# Mutating a minibinder against a DNA mismatch endonuclease

The target was the DNA mismatch endonuclease (patch repair protein) from Actinomycetes.

Target sequence: MSARSDEPGRVSPGGALSKKMSTLARRDTAPELLLRRELHRRGLRFRVQVKVPGNRRRTIDIAFTRARLAVYVDGCFWHGCPQHHHRPRSNAEWWDWKIRRNQERDRDTDAQLTAEGWRALRIWEHVPPEDAADLVERAWRAALERRTDT

Starting binder sequence: SLQEEIKELLEENGLEGFELMDFDVYGDYIIAYAFKYDEEEDMDIIAYVRLIKKDGKWYVKSISEHRDYYD

This is the structural model for those sequences.
């Protein structure tokens, strides 16, 4: 790691050859996976990791393409949950900047989705899967009705 | 050392090639931050790792990662 003195900014790249880490081997089951399992159990059909229209660098966690509903499961640490955000003791200013930048990016992504006729629903990872799925299902039905209304 | 133990735990738990950036110790609980440069995407992958001590031994409880990209 390197932290430049003119930056509470960006973590410098390491020089090692990289391998992409698989998150599927986590010791605790990931909140997004639990939500996807519940949605599947309810018979909802969705795609994962769909690109935001017009922005190849950004993805949608759970996409209902026909309804144009984008669902995100926001990690409490990464997106600054008011209830569960942990502020690191080390490099605190850099982390404050990083979290703020993530929140700004979220708002920009939501705006991009809206401009393309999509709706974005963001759910904190701490929301129990059954409750999160209730929110998603309600949003999905509302979005679908808007798209098919005659 | 604890740093070396954390590095070994990262490698054992799918974070091979990640460089330990920092860690905070809270008794039997550690939050560790590690990163790896993704050459193909020209960006960092940052990992937030929770470790917990059980019976005197450290284990990875959870891993969350975030891609640090620019538009």
């Amino acid at each position: 790691m390197s932290a430049r003195s003119d930056e509470p900014g960006r973590v410098s790249p390491g020089g090692a050859l990289s391998k992409k880490m698989s998150t599927l081997a986590r010791r605790d089951t990931a909140p997004e996976l639990l939500l996807r399992r519940e949605l599947h159990r309810r018979g909802l059909r969705f795609r994962v990791q769909v690109k935001v229209p017009g922005n190849r660098r950004r993805t949608i966690d759970i996409a209902f393409t026909r309804a144009r509903l984008a669902v995100y499961v926001d990690g409490c640490f990464w997106h600054g949950c008011p209830q569960h955000h942990h502020r690191p003791r080390s490099n605190a200013e850099w982390w404050d900047w990083k979290i703020r930048r993530n929140q700004e990016r979220d708002r920009d992504t939501d705006a991009q989705l809206t401009a393309e006729g999509w709706r974005a629903l963001r759910i904190w990872e701490h929301v129990p899967p059954e409750d999160a799925a209730d929110l998603v299902e309600r949003a999905w039905r509302a979005a679908l009705e808007r798209r098919t209304d005659t | 050392s604890l740093q070396e133990e954390i590095k070994e735990l990262l490698e054992e738990n799918g974070l091979e090639g990640f460089e330990l950036m920092d860690f905070d110790v809270y008794g039997d609980y550690i939050i560790a931050y590690a990163f790896k440069y993704d050459e193909e995407e020209d960006m960092d992958i940052i990992a937030y790792v929770r470790l917990i001590k059980k019976d005197g031994k450290w284990y990875v409880k959870s891993i969350s990662e975030h891609r640090d990209y620019y538009d």

All structures and effects on binding described here were computed, and none was measured in an experiment.

## I63V

The first design, I63V, was predicted to be neutral, leaving the starting binder as the baseline. On strand 4, isoleucine had lacked a consistent partner. The smaller valine met target R27 as the binder shifted, but the added contact brought no clear advantage.

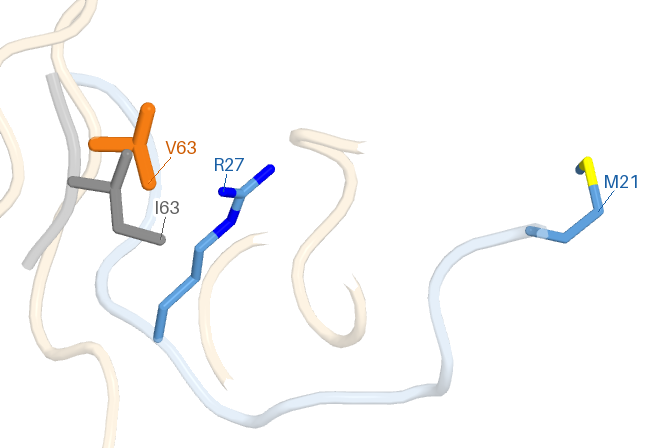
I63V near target M21 and R27, with the old side chain in gray, the new one in orange and target residues in blue. Only one of the repeated predictions is pictured each time, with dashes for its possible hydrogen bonds; the text follows the consensus of the predictions, so the two can differ.

## V25A+Y59D

V25A+Y59D ranked level with the baseline and was not kept. The backbone of V25, on strand 1, had hydrogen-bonded to target R89, which alanine only grazed. Position 59 on strand 4 had no stable partner before or after. A new salt bridge from binder D68 to target R105 may have offset the lost bond.

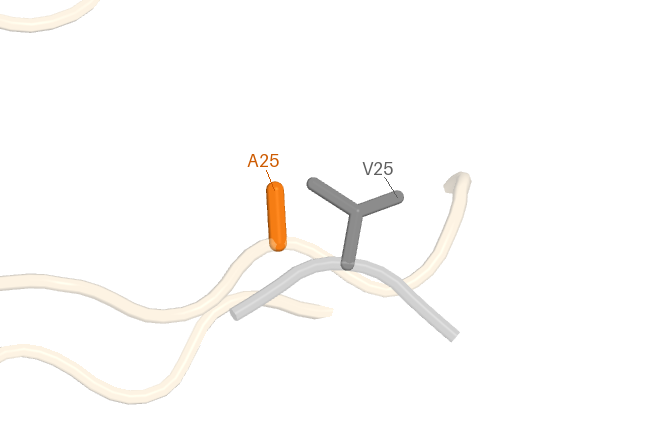
V25A, with no target residue close enough to be drawn.

## V60A

V60A left the modelled interaction essentially unchanged and was set aside. Valine on strand 4 had rested against target R27, whereas alanine only brushed R26 and R27, suggesting that this packing contributed little.

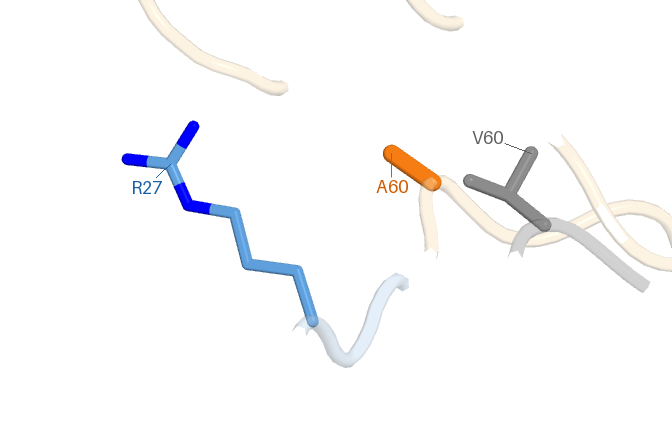
V60A beside target R27.

## Y26M+D71Q

Y26M+D71Q ranked worse and was discarded. The Y26 ring on strand 1 had lain against target H86 and R89, while the terminal D71 had formed salt bridges with target R58 and R105. The mutant could not be placed reliably on the target. Losing the ring, the charge or both could have been responsible.

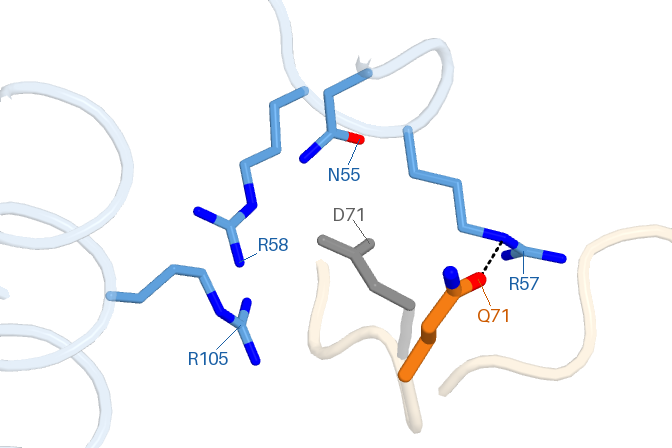
D71Q with target N55, R57, R58 and R105.

## D22A

D22A was predicted to be deleterious and was dropped. Aspartate on strand 1 had touched target S90 and hydrogen-bonded to N91. Alanine's methyl group cannot make that bond, a plausible reason for the decline, although the mutant's placement was too uncertain to reveal its contacts.

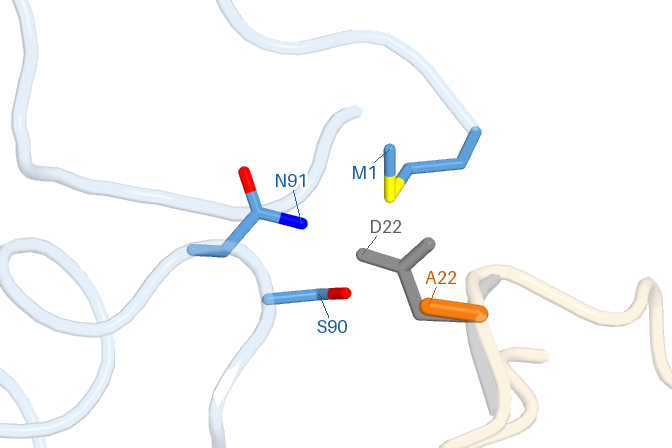
D22A laid onto the earlier design's pose, with target M1, S90 and N91.

## S62N

With S62N, the ranking hardly moved and the baseline stood. Neither side chain at this strand 4 position engaged the target consistently. The binder shifted and its neighboring K61 lost a backbone hydrogen bond and a salt bridge to target D28, apparently at little cost.

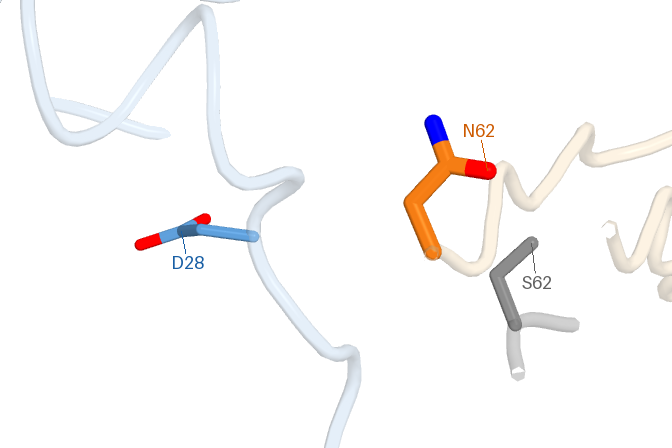
S62N near target D28.

## Y48L

Y48L was predicted to be neutral, so the baseline stayed as it was. Like tyrosine, leucine on strand 3 lay against target F77 and W78, suggesting that these rings did not require an aromatic partner here. Binder K61 again lost its bonds to target D28.

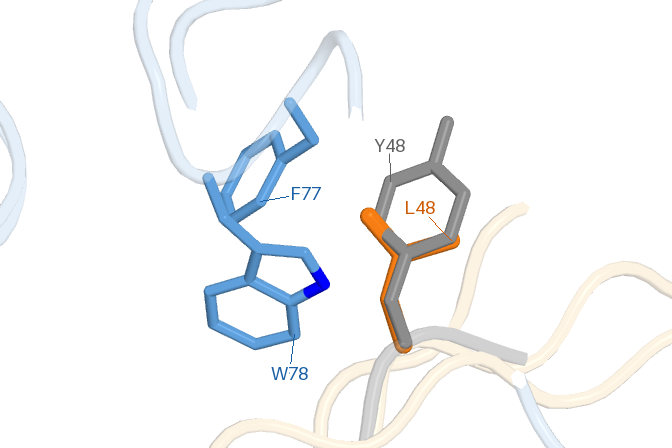
Y48L with target F77 and W78, the old binder laid onto the new pose.

## E16I

The E16I design ranked alongside the baseline and was not adopted. This loop glutamate had only skimmed target K19, and isoleucine found no lasting contact that could exploit its hydrophobic surface.

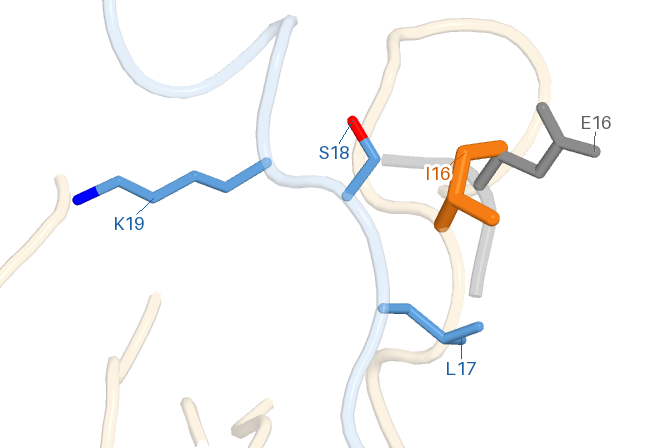
E16I near target L17, S18 and K19.

## H66D

H66D made the modelled interaction stronger and became the baseline. Histidine on strand 4 had leaned on target W78 and hydrogen-bonded to K98 and N102. Aspartate kept the W78 contact and formed a salt bridge with K98, so its charge probably suited this basic helix better. The binder also moved, bringing its I46 against target W94, W95 and K98 while giving up backbone hydrogen bonds to target R89 and R105.

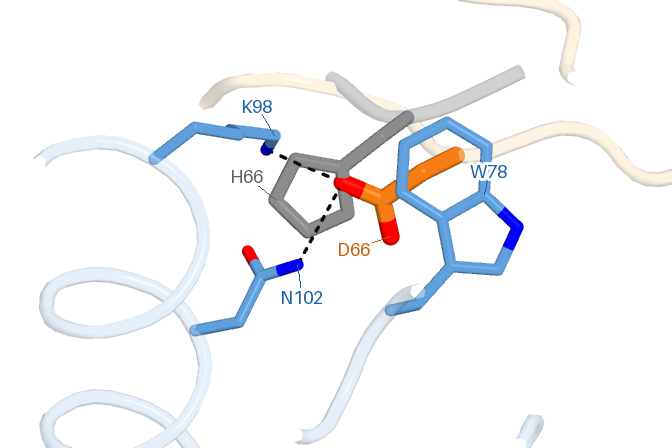
H66D with target W78, K98 and N102.

## Y37R

Added to H66D, Y37R ranked better and was carried forward. Tyrosine on strand 2 had scarcely reached target S18, and arginine had no steady partner, so local contacts did not explain the gain. Elsewhere, binder Y59 settled against target R26 and binder K61 against target D28, while the binder lost a salt bridge to target R10 and the contact between its I46 and target W94.

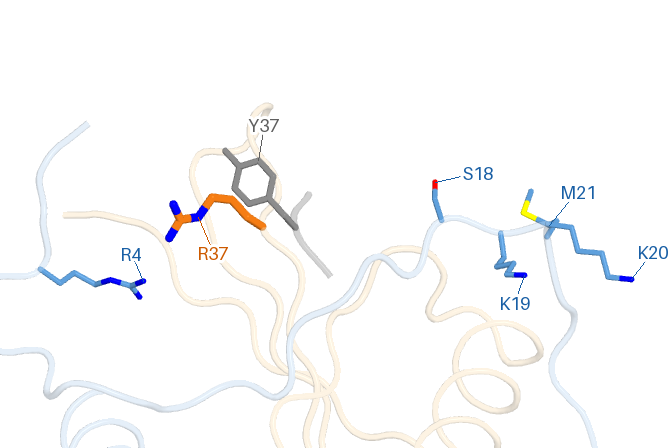
Y37R with target R4, S18, K19, K20 and M21.

## V60I

The modelled interaction got weaker with V60I, which was rejected. Although larger, isoleucine replaced valine's packing against target R27 with only glancing contacts to R26 and R27. Binder Y59 and D68 also lost their packing against target R26 and R101, respectively. Since alanine had been tolerated earlier, the extra bulk may have disturbed the seating of strand 4.

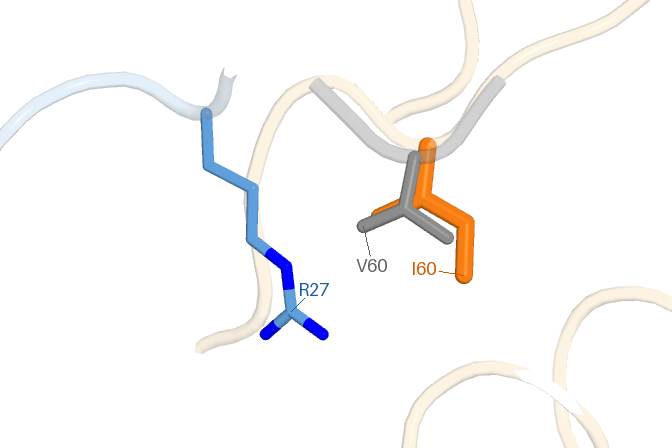
V60I beside target R27.

## D22Q+Y48L

D22Q+Y48L was predicted to be beneficial, and both mutations joined the baseline. Aspartate 22 had by now been touching and hydrogen-bonding to target S90 alone. The longer glutamine, whose amide can both donate and accept hydrogen bonds, bonded to the S90 backbone and to target N91 and W95. Leucine 48 retained tyrosine's contacts with target F77 and W78 but not the one with H86.

The earlier neutrality of Y48L pointed toward glutamine as the source of the gain, but that result came from a different baseline, and D22Q was never tried alone.

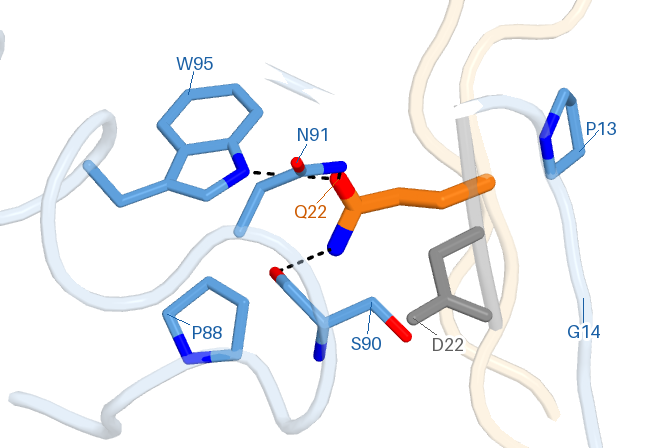
D22Q with nearby target residues, including S90, N91 and W95.

## K57I+V60E

K57I+V60E ranked neither better nor worse and was not retained. Both positions lay on strand 4, where residue 57 had no regular partner in either form. Glutamate 60 preserved the packing against target R27 and added a salt bridge to it. The cost of stripping water from both charges may have cancelled their attraction.

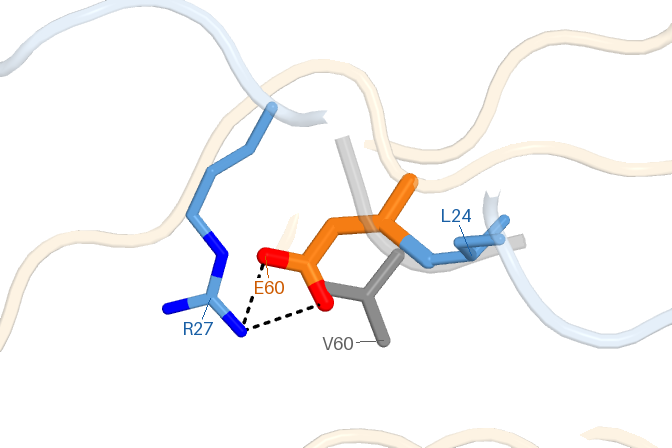
V60E with target L24 and R27.

## K53Y

K53Y had no appreciable effect on the modelled interaction and was left out. Neither lysine nor tyrosine at this strand 3 position made a persistent target contact, consistent with a site outside the interface.

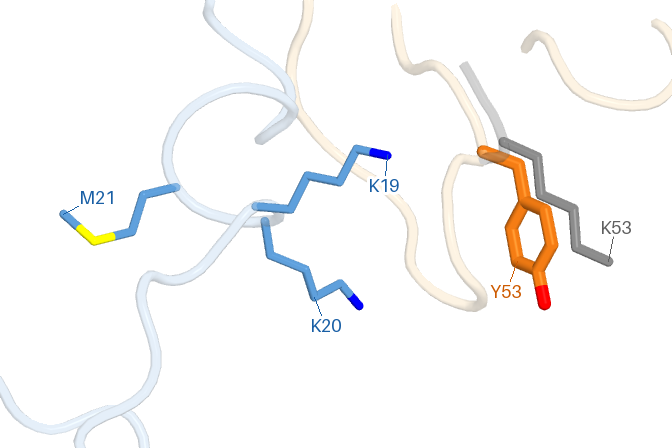
K53Y with target K19, K20 and M21.

## K61R

The prediction for K61R was neutral, and lysine stayed. On strand 4, K61 had held target D28 through packing, a salt bridge and a hydrogen bond between backbones. Arginine kept the charge but only brushed target R26, R27 and D28. As with S62N, the bonds to D28 appeared dispensable.

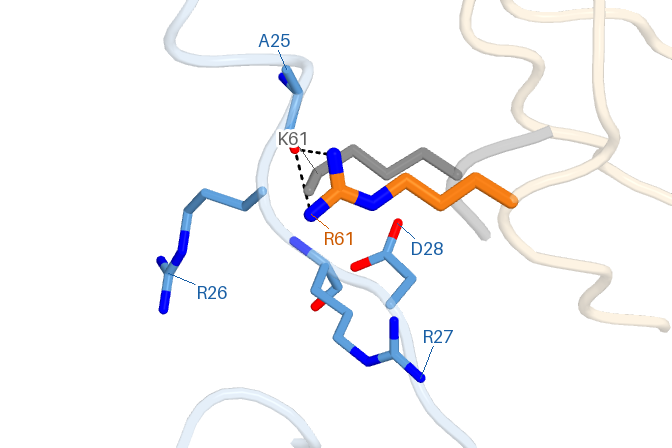
K61R with target A25, R26, R27 and D28.

## L48R

L48R ranked better and became the baseline. Arginine on strand 3 met the same target residues as leucine, F77 and W78. Its flat, positively charged end can interact favorably with aromatic rings, which may explain an advantage over leucine where the uncharged tyrosine had shown none. A shift of the binder could also have contributed: its Y26 regained target H86, its I46 regained target W94, and its D68 formed a salt bridge with target R105.

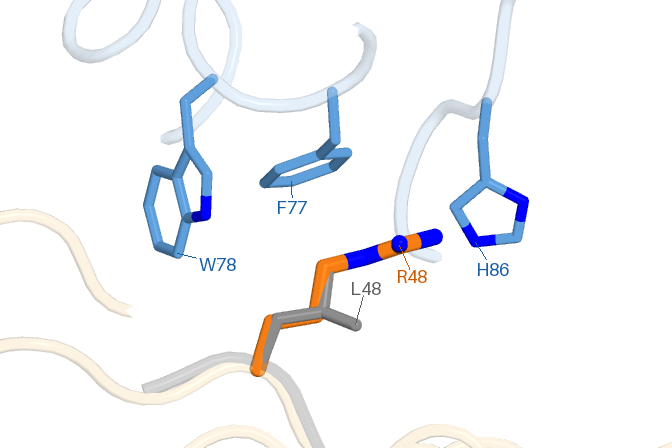
L48R with target F77, W78 and H86, the old binder laid onto the new pose.

## Y33E

Y33E ranked far worse and was discarded. Tyrosine on strand 2 had nestled among target F77, P88 and W95. Glutamate retained only the W95 contact, and the binder adopted a different pose. Replacing a broad ring with a carboxylate probably removed important packing and put a charge against a nonpolar surface.

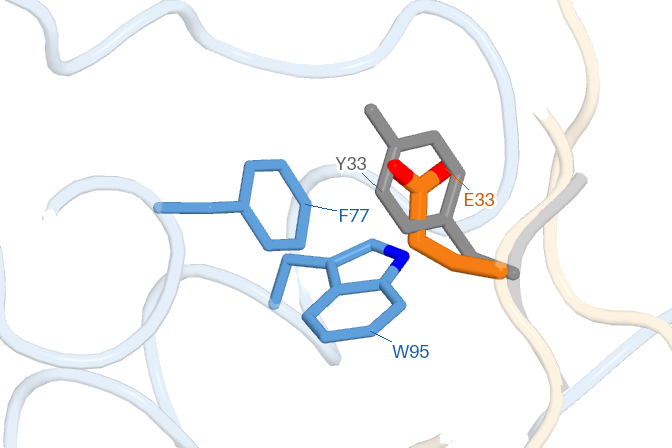
Y33E with target F77 and W95, the old binder laid onto the new pose.

## D22Q+Y37R+Y48R+H66D

The best design overall carried D22Q+Y37R+Y48R+H66D, with position 48 having passed through leucine. It ranked far better than the starting binder, and its interface was predicted with confidence.

Final binder sequence: SLQEEIKELLEENGLEGFELMQFDVYGDYIIAYAFKRDEEEDMDIIARVRLIKKDGKWYVKSISEDRDYYD

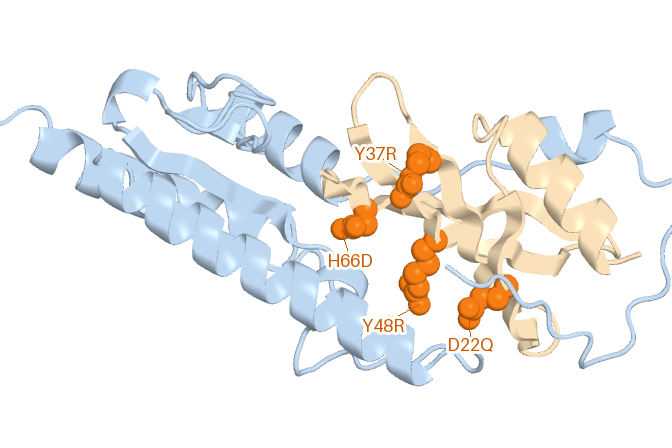
The final complex, with the target in pale blue, the binder in pale orange and side chains that differ from the start as orange spheres.

## What this target asked of a binder

The predictions favored a sheet that covered the target's aromatic residues and supplied polar partners around them. At the center, binder Y33 presented a ring to target F77, P88 and W95, and binder I46 offered a hydrophobic side chain to target W78 and W94. At binder position 48, against target F77 and W78, arginine was preferred to leucine.

Opposite the target's basic helix, the predictions favored aspartate at binder position 66. In the final model it joined binder D68 in a network of salt bridges with target K98, R101 and R105. Along strand 1, the favored designs had glutamine at position 22, hydrogen-bonding to target S90, N91 and W95, and retained Y26 against target H86 and R89. Arginine was also preferred at binder position 37, for no evident structural reason.

The predictions argued most strongly against glutamate at binder position 33, and also against alanine at 22, isoleucine at 60 and the combination Y26M+D71Q. Designs that added contacts to target R27 or lost bonds to D28 often ranked no differently, so the predictions gave less reason to pursue that loop than the aromatic patch and the basic helix.